Client: The target is a bacterial nucleotide-binding protein, and the site mixes greasy helical side chains with exposed backbone and scattered charges. How does a 65-residue minibinder cover the nonpolar parts while satisfying the polar ones?

Target sequence: MPVTTLFMGSSSAAKSQAKKFVETMESPTLKFLTWWDCITPGQLLLDELESIYTKVDGAVLLFSPESESKIRNDKKQIPNLNVLFEFGYFLGAFERKNIAMLKYGDFYLPSDFGGYQWIHGSKGFRRGGVQVVSERTKSEFGRWLANF

Starting binder: MREELFRLLREARDAGNEEVLRTVEDYVRRGLADPNPEPALYGVAAIMAAANDSEFGREILRRRS

The two are predicted to dock like this:
């Protein structure tokens, strides 16, 4: 059985939840290359992203409300900017089917993100918190992975 | 560098500086015209789409989708 390797990206604030997701989902045929194991002190993140791209088959990026932005004169919560950048980077480097957005909490994104793969986590997520990975999340992830 | 670009986009968003945003758009547009564009340009587009509600960034995401 071939082994699928996925990048696991998140903000530092959501690391504990990302770690919980990885621990829940990894198996003999599914490995994760996580951002906290890939970062080498003193290196530029872009160089690391280029290296990661060659080592993984796709990416799961954890999105959670961590920033505020003014959208059409209203202040809204949006995802972490570094995670947004990583999403676009992998979109530029991979086919869209190989990228999934893992959603924890409520935040604003334009509908143009709706054409990509979403995997739903908890709406009650708090920054720095950790919640058990739900059966819905496992099911949605499994369905996405089956289409690789 | 990406870090400098993040800082410029954040500052322009906070200050409402349309000239800086337009300059970044032109930079991304020229880079994406390359037959083999750098993936980092899509990273910039994603930030512009989400943080600046940029029609430019949103269009790039739609086309890549």
């Amino acid at each position: 059985m071939p082994v699928t390797t996925l990048f696991m990206g998140s903000s530092s604030a959501a690391k504990s939840q990302a770690k919980k997701f990885v621990e829940t989902m990894e198996s003999p045929t599914l490995k994760f290359l996580t951002w906290w194991d890939c970062i080498t002190p003193g290196q530029l993140l872009l160089d690391e992203l280029e290296s990661i791209y060659t080592k993984v088959d796709g990416a799961v990026l954890l999105f959670s409300p961590e920033s505020e932005s003014k959208i059409r004169n209203d202040k809204k919560q949006i995802p972490n900017l570094n995670v947004l950048f990583e999403f676009g980077y992998f979109l530029g480097a991979f086919e869209r089917k190989n990228i999934a957005m893992l959603k924890y909490g409520d935040f604003y994104l334009p509908s143009d993100f709706g054409g990509y793969q979403w995997i739903h986590g908890s709406k009650g997520f708090r920054r720095g918190g950790v919640q058990v990975v739900s059966e819905r999340t496992k099911s949605e992830f499994g369905r996405w992975l089956a289409n690789f | 560098m990406r870090e400098e670009l993040f800082r410029l986009l954040r500052e322009a968003r906070d200050a409402g500086n349309e000239e800086v945003l337009r300059t970044v758009e032109d930079y991304v547009r020229r880079g994406l015209a390359d037959p083999n564009p750098e993936p980092a340009l899509y990273g910039v587009a994603a930030i512009m789409a989400a943080a600046n509600d940029s029609e430019f960034g949103r269009e790039i995401l739609r086309r890549r989708s």

Consultant: We can compare variants, each against its parent, the best design up to that point. All structures and binding changes here come from computer prediction, not measurement.

Client: Take Pro39Glu with Arg64Gln. Binder Pro39 rests on target Tyr89, Gly92 and Ala93, while Arg64 hydrogen-bonds to the backbone of target Leu91 and Gly92. Is this bad news for binding?

Consultant: Yes, predicted binding suffers badly, and the parent stays. The variant has no reliable docked position. Putting a charge on a nonpolar patch or shortening a hydrogen-bond donor could each be responsible.

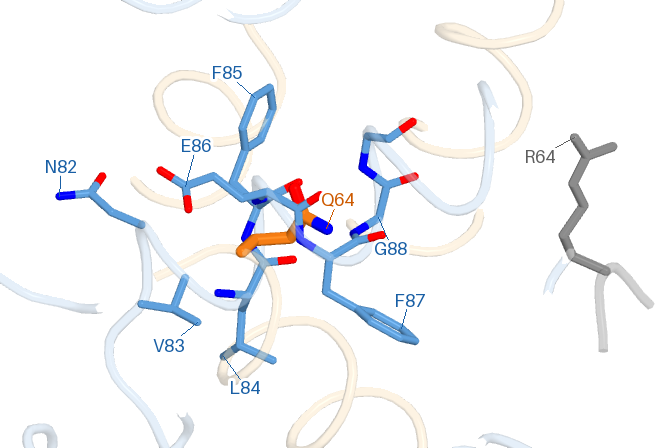
Arg64Gln, overlaid on the parent's pose near target Asn82 through Tyr89, with the old side chain gray, the new one orange and target residues blue. Here and below, any dashes link polar atoms that lie close in one sampled model; a bond that most other predictions lack is treated as absent in the text.

Client: Binder Ala51, on helix 3, makes a backbone hydrogen bond to target Ser69. Is Ala51Ser favourable or unfavourable?

Consultant: Favourable in the prediction, so this becomes the parent. Ser51 keeps the same bond. A small hydroxyl may suit this polar edge, but no new contact explains the gain.

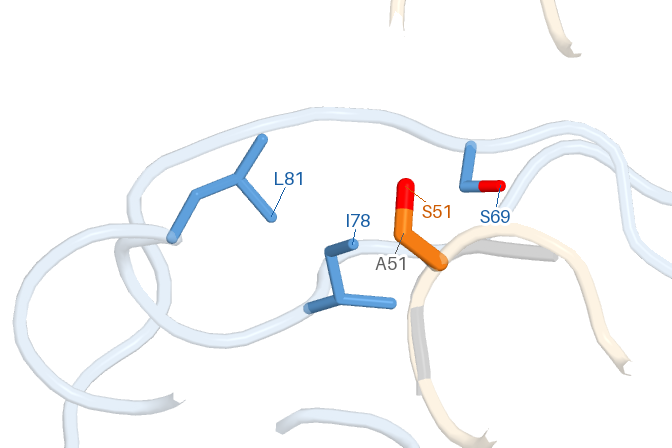
Ala51Ser beside target Ser69, Ile78 and Leu81.

Client: Binder Val44 only grazes target Phe85. How would Val44Asn fare against the parent?

Consultant: Likely worse, so valine stays. Asn44 also grazes the ring, and binder Ser65 loses its backbone bond to target Tyr116. An amide is probably a poorer neighbour for phenylalanine, and asparagine is less comfortable in a helix.

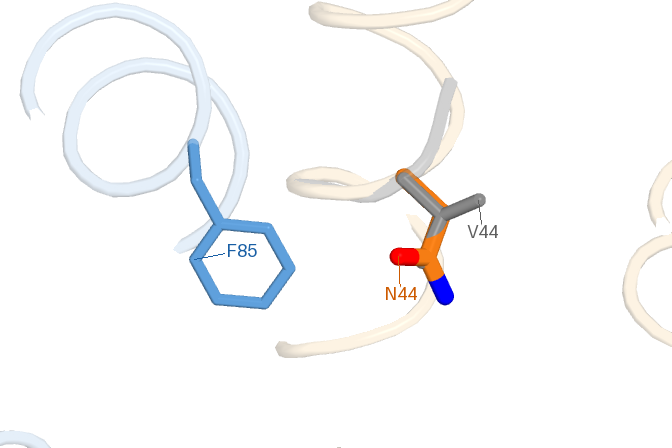
Val44Asn next to target Phe85.

Client: Binder Ala46 sits lightly against target Leu84, Phe87, Gly88 and Phe113. What consequence does Ala46Gly have?

Consultant: Predicted binding becomes much weaker, and the swap is dropped. The model cannot place this binder with any certainty. Removing the methyl probably leaves a nonpolar hollow empty and loosens helix 3.

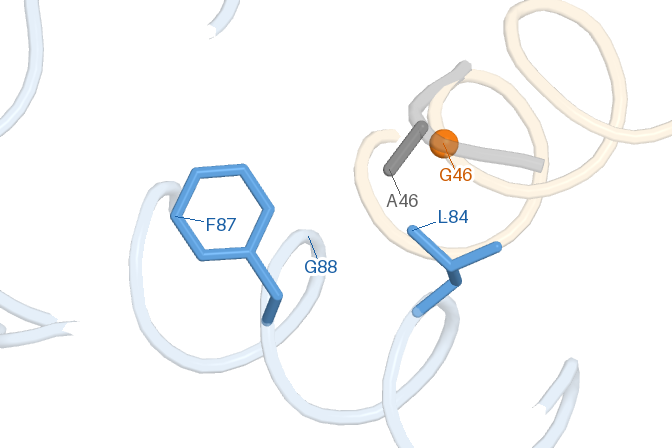
Ala46Gly facing target Leu84, Phe87 and Gly88.

Client: Binder Arg29 and Arg30, on helix 2, have no lasting contact with the target. Is Arg29Glu with Arg30Gln enhancing, neutral or detrimental?

Consultant: Detrimental to predicted affinity, so the parent stands. Neither new residue engages the target, yet binder Ser65 leaves target Gly115 and Tyr116. The binder becomes more negative, but the contacts offer no direct explanation.

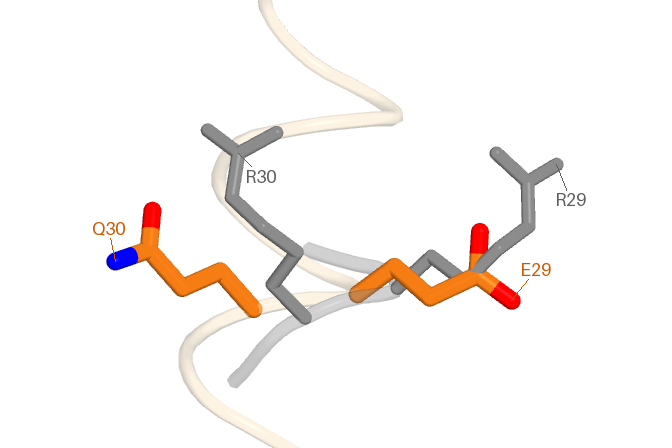
Arg29Glu and Arg30Gln, with no target residue near enough to draw.

Client: Binder Arg10 lies on target Leu81, and Gly43 skims target Leu84, Phe85, Gly88 and Tyr89. Is Arg10Lys with Gly43Val predicted to strengthen or weaken binding?

Consultant: To weaken it greatly, and neither is kept. No dependable complex emerges. I suspect the helices approach too closely at Gly43 to admit a branched side chain, though the lysine's part cannot be separated.

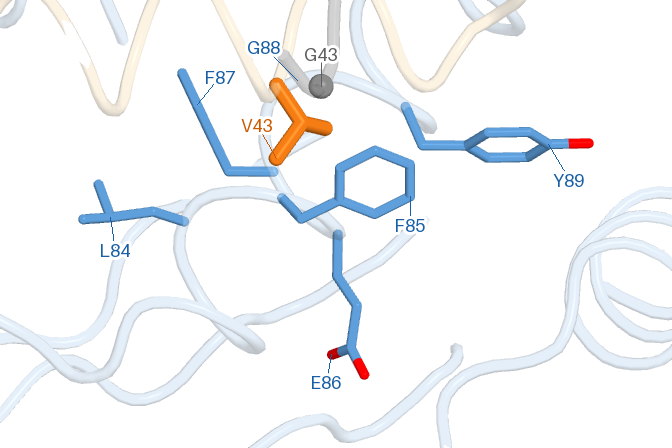
Gly43Val, overlaid on the parent's pose beside target Leu84 through Tyr89.

Client: Now Arg2Ile, Arg30Gln and Ala46Val. Binder Arg2 touches target Leu46, Arg30 is free, and Ala46 brushes the hollow by target Leu84. Bad news?

Consultant: No, good news: predicted binding rises, and all three go forward. Ile2 meets target Leu46 and Phe85, Gln30 stays free, and Val46 presses against target Leu84, Phe87, Gly88 and Phe113. Filling that hollow is an appealing explanation, given the glycine result, but valine's share is not isolated.

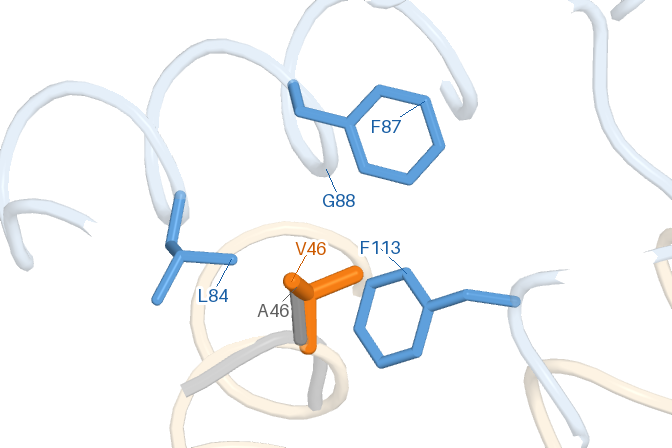
Ala46Val among target Leu84, Phe87, Gly88 and Phe113.

Client: Binder Arg10 contacts target Leu81, Val46 fills the hollow, and Ala49 just reaches target Pro110 and Phe113. Are Arg10Tyr, Val46Asn and Ala49Met together favourable?

Consultant: Strongly unfavourable in the model, so we keep the parent. Tyr10 stays on Leu81, and Met49 settles against Pro110 and Phe113. Asn46 hydrogen-bonds to the backbone of target Leu84 but gives up both phenylalanines. Burying an amide among aromatic rings probably costs more than that bond repays, although the other swaps may contribute.

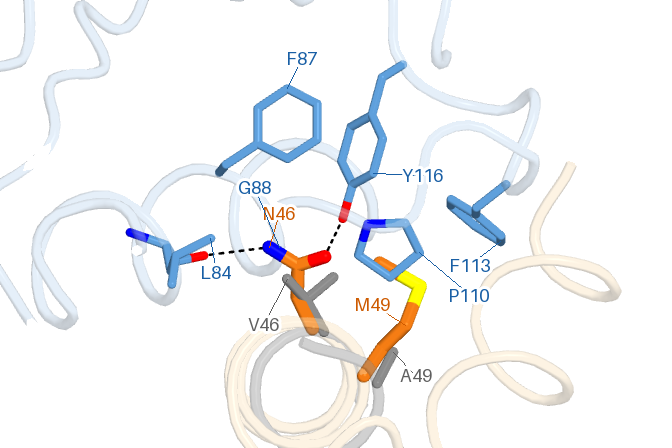
Val46Asn and Ala49Met near target Leu84, Phe87, Pro110 and Phe113.

Client: Binder Tyr42 covers target Gly88 and Gly92. Ser65 touches target Gly115 and Tyr116, with a backbone bond to the latter. How would Tyr42Leu with Ser65Asp fare?

Consultant: Likely far worse than the parent, which remains. Leu42 still meets both glycines, while Asp65 loses the serine's contacts and only brushes target Arg96. A flat ring may cover a glycine-rich helix face better than leucine, but either swap could be responsible.

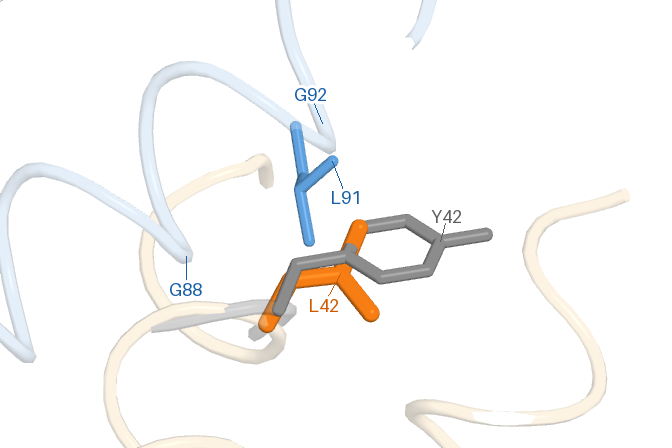
Tyr42Leu over target Gly88, Leu91 and Gly92.

Client: Binder Asp26 makes no persistent contact, and Ser65 holds target Gly115 and Tyr116. What follows from Asp26Ser with Ser65Arg?

Consultant: Predicted binding becomes stronger, giving a new parent. Ser26 stays unengaged and Arg65 only skims target Arg96 and Tyr116, so the serine's bond is dispensable. Elsewhere, binder Glu19 and Val20 reach target Leu81, and Asn17 bonds to the backbone of target Glu68, while Ile2 loses its contacts. The gain may come from this resettling around helix 2.

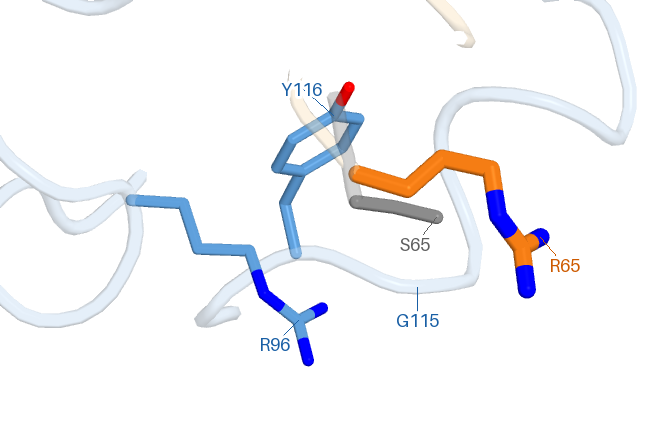
Ser65Arg near target Arg96, Gly115 and Tyr116.

Client: In this parent, binder Gln30 touches target Leu46 and bonds to its backbone, and Arg62 forms a salt bridge with target Asp112. How do you classify Gln30Asp with Arg62Gln?

Consultant: Detrimental to modelled binding, so both are set aside. Asp30 loses the target, Gln62 offers Asp112 a neutral hydrogen bond, and binder Asn17, Glu19 and Val20 let go. Both the shorter reach and the lost charge pairing plausibly matter.

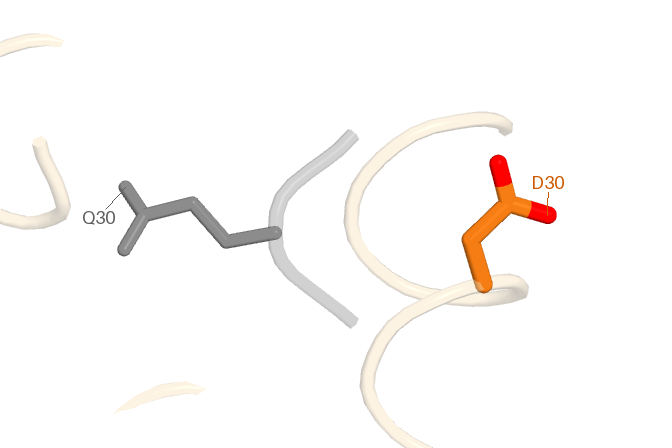
Gln30Asp, with the parent overlaid on the variant's pose and no target residue close enough to draw.

Client: Binder Arg64 now lies against target Leu91 and Gly92. Does Arg64Lys strengthen or weaken binding?

Consultant: Neither; predicted binding stays about the same, and arginine is retained. Lys64 keeps those contacts and bonds to the backbone of Leu91. Either long, positive side chain seems able to serve here.

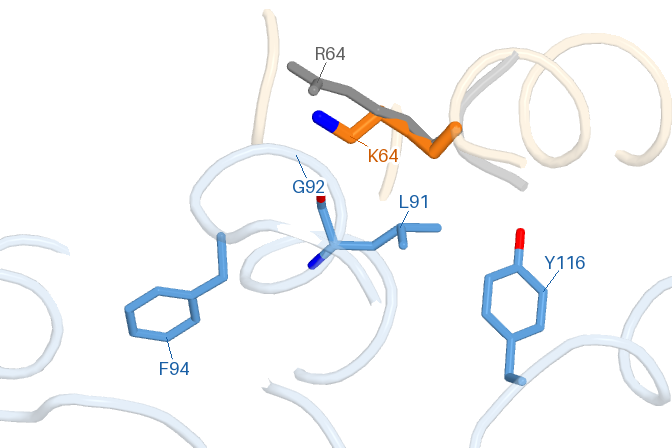
Arg64Lys beside target Leu91, Gly92, Phe94 and Tyr116.

Client: Binder Arg58 leans on target Pro110 and Asp112, forming a salt bridge with the aspartate. Is Arg58Lys bad news?

Consultant: Yes, predicted binding suffers, so Arg58 stays. Lys58 touches the same residues but loses the bridge and sits near positive target Arg72. Arginine's longer reach and broad guanidinium group probably suit Asp112 better. Conserving charge does not always conserve an interaction.

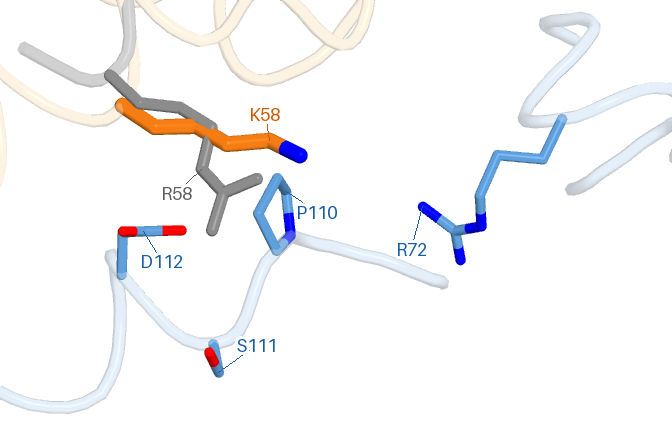
Arg58Lys among target Arg72, Pro110, Ser111 and Asp112.

Client: Binder Leu5 is out of contact, while Asp34 sits near the like charge of target Glu50. Is Leu5Phe with Asp34Met favourable or unfavourable?

Consultant: Neither; it looks neutral in the prediction, and the parent is unchanged. Phe5 stays clear of the target, and Met34 touches target Leu46 and Glu50. Removing the repulsion brings no evident benefit, perhaps because this loop lies at the watery rim.

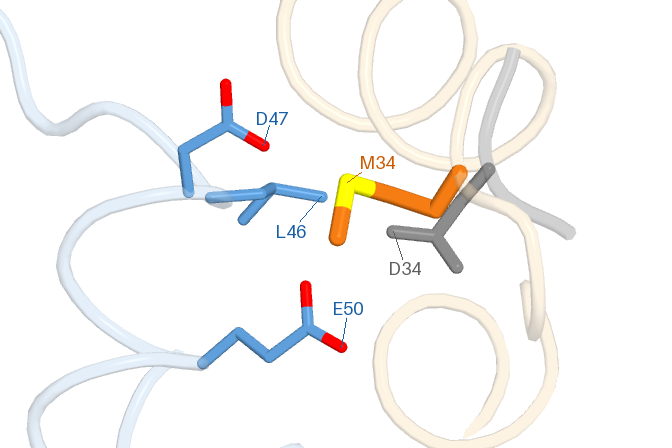
Asp34Met near target Leu46, Asp47 and Glu50.

Client: Binder Ala40 touches target Phe85, Ala50 touches target Leu84, and Arg65 skims target Arg96 and Tyr116. How would Ala40Leu, Ala50Ile and Arg65Tyr fare together?

Consultant: Likely far worse than the parent, so none survives. Leu40 adds target Leu46, Ile50 adds target Ile78, Pro110 and Phe113, and Tyr65 lies against Arg96 and Tyr116. But the binder shifts, and its Glu19 and Val20 leave target Leu81. The combined bulk probably disturbs a close fit, despite the new contacts.

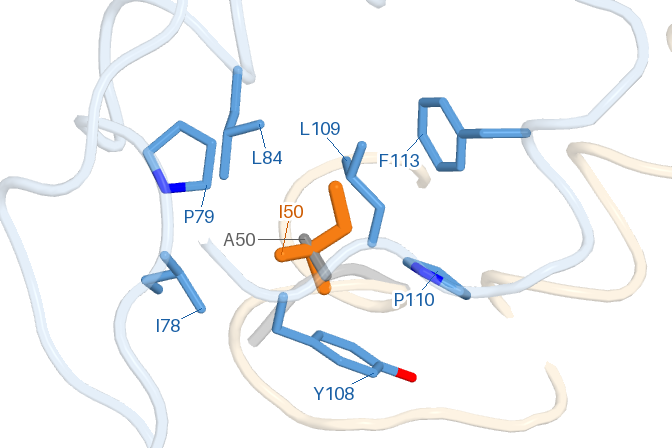
Ala50Ile among target Ile78, Leu84, Pro110 and Phe113.

Client: Binder Asp34 still faces target Glu50. What does Asp34Gln do on its own?

Consultant: Predicted binding is essentially unchanged, so aspartate remains. Gln34 touches target Leu46 and hydrogen-bonds to target Asp47. As with methionine, tidier contacts at this edge seem worth little.

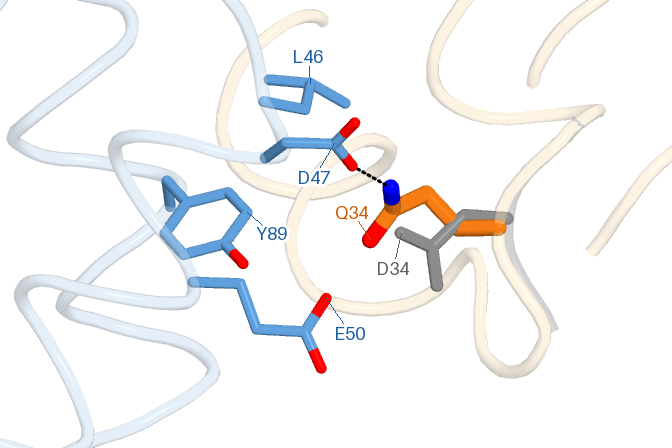
Asp34Gln near target Leu46, Asp47, Glu50 and Tyr89.

Client: Consider Asp34Glu, beside target Glu50, with Leu61Glu. Binder Leu61 nestles against target Asp112, Phe113 and Tyr116, with a backbone bond to the tyrosine. Enhancing, neutral or detrimental?

Consultant: Severely detrimental to predicted affinity, and we keep the parent. Glu34 lies near acidic target Asp47 and Glu50. Glu61 merely grazes target Gly115, and binder Arg58 loses its packing against target Pro110 and Asp112. Since position 34 tolerates other swaps, I suspect mainly the charge replacing leucine between aromatic rings and an aspartate, though added repulsion at 34 may contribute.

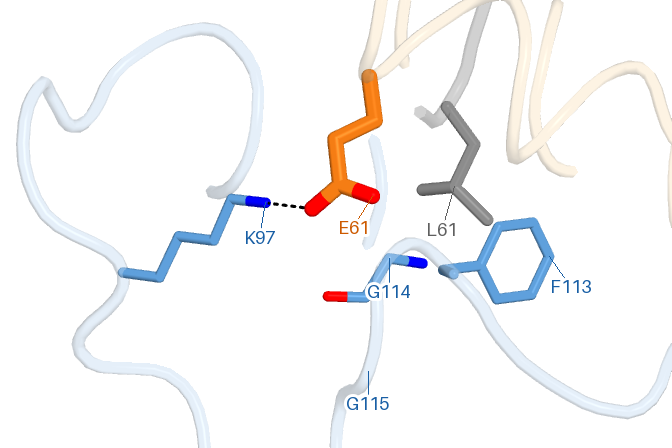
Leu61Glu near target Lys97, Phe113, Gly114 and Gly115, with the parent overlaid on the variant's pose.

Client: Binder Val20 contacts target Leu81, and Tyr27 hydrogen-bonds to target Asn82 while resting on Phe85. Does Val20Ala with Tyr27Arg strengthen or weaken binding?

Consultant: It is predicted to weaken it, so the parent holds. Neither replacement keeps hold of the target, and binder Glu19 and Thr23 also leave Leu81. Helix 2 seems to benefit from nonpolar contact here, though the two losses cannot be separated.

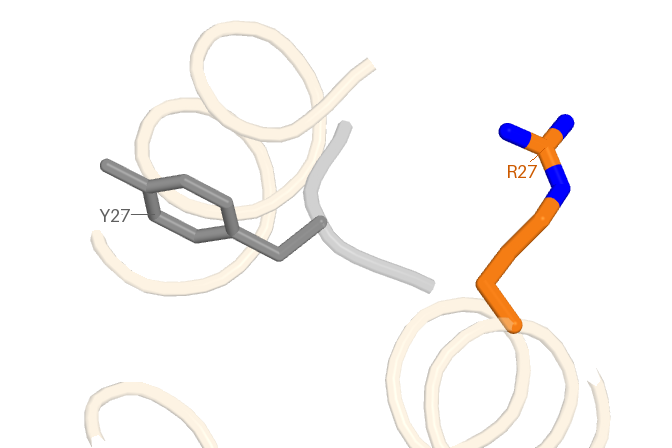
Tyr27Arg, with the parent overlaid on the variant's pose and no target residue within drawing range.

Client: Which design comes out best overall?

Consultant: The one carrying Arg2Ile, Asp26Ser, Arg30Gln, Ala46Val, Ala51Ser and Ser65Arg. Its predicted binding is far better than the starting binder's, and its interface is modelled with confidence.

Final binder: MIEELFRLLREARDAGNEEVLRTVESYVRQGLADPNPEPALYGVAVIMAASNDSEFGREILRRRR

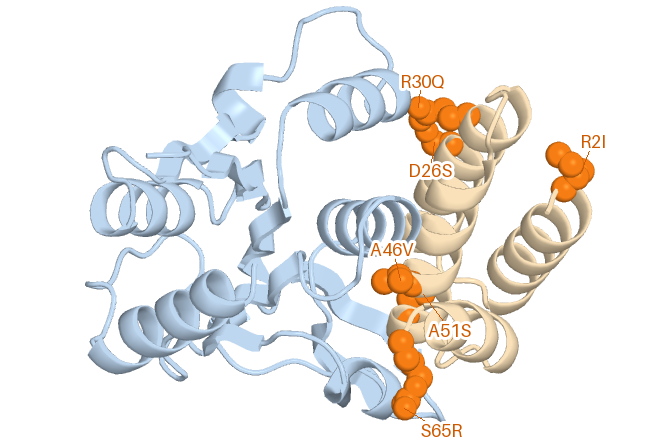
The final complex, with the target pale blue, the binder pale orange and side chains that differ from the start as orange spheres.

Client: So what does this target want from a binder?

Consultant: The predictions favour a close, mostly nonpolar fit of binder helix 3 against the target helix bearing Leu84, Phe85 and Gly88. On the binder, that means a compact hydrophobe such as Val46 in the hollow, Val44 beside the target's Phe85, and Ser51 at the polar edge. It probably also means keeping Pro39, flat Tyr42 and small residues at 40, 43 and 50, though those are only changed in combination.

On one flank, the favoured binder uses Val20, Tyr27 and Gln30 to meet target Leu81, Asn82, Phe85 and Leu46. On the other, it sets Leu61 against target Phe113 and Tyr116, and pairs Arg58 and Arg62 with target Asp112. Binder position 64 accepts arginine or lysine, and 34 accepts methionine or glutamine without gain.

The predictions argue against glycine at binder position 46, polar side chains at 44, 46 or 61, lysine at 58, and added bulk where the helices already lie close.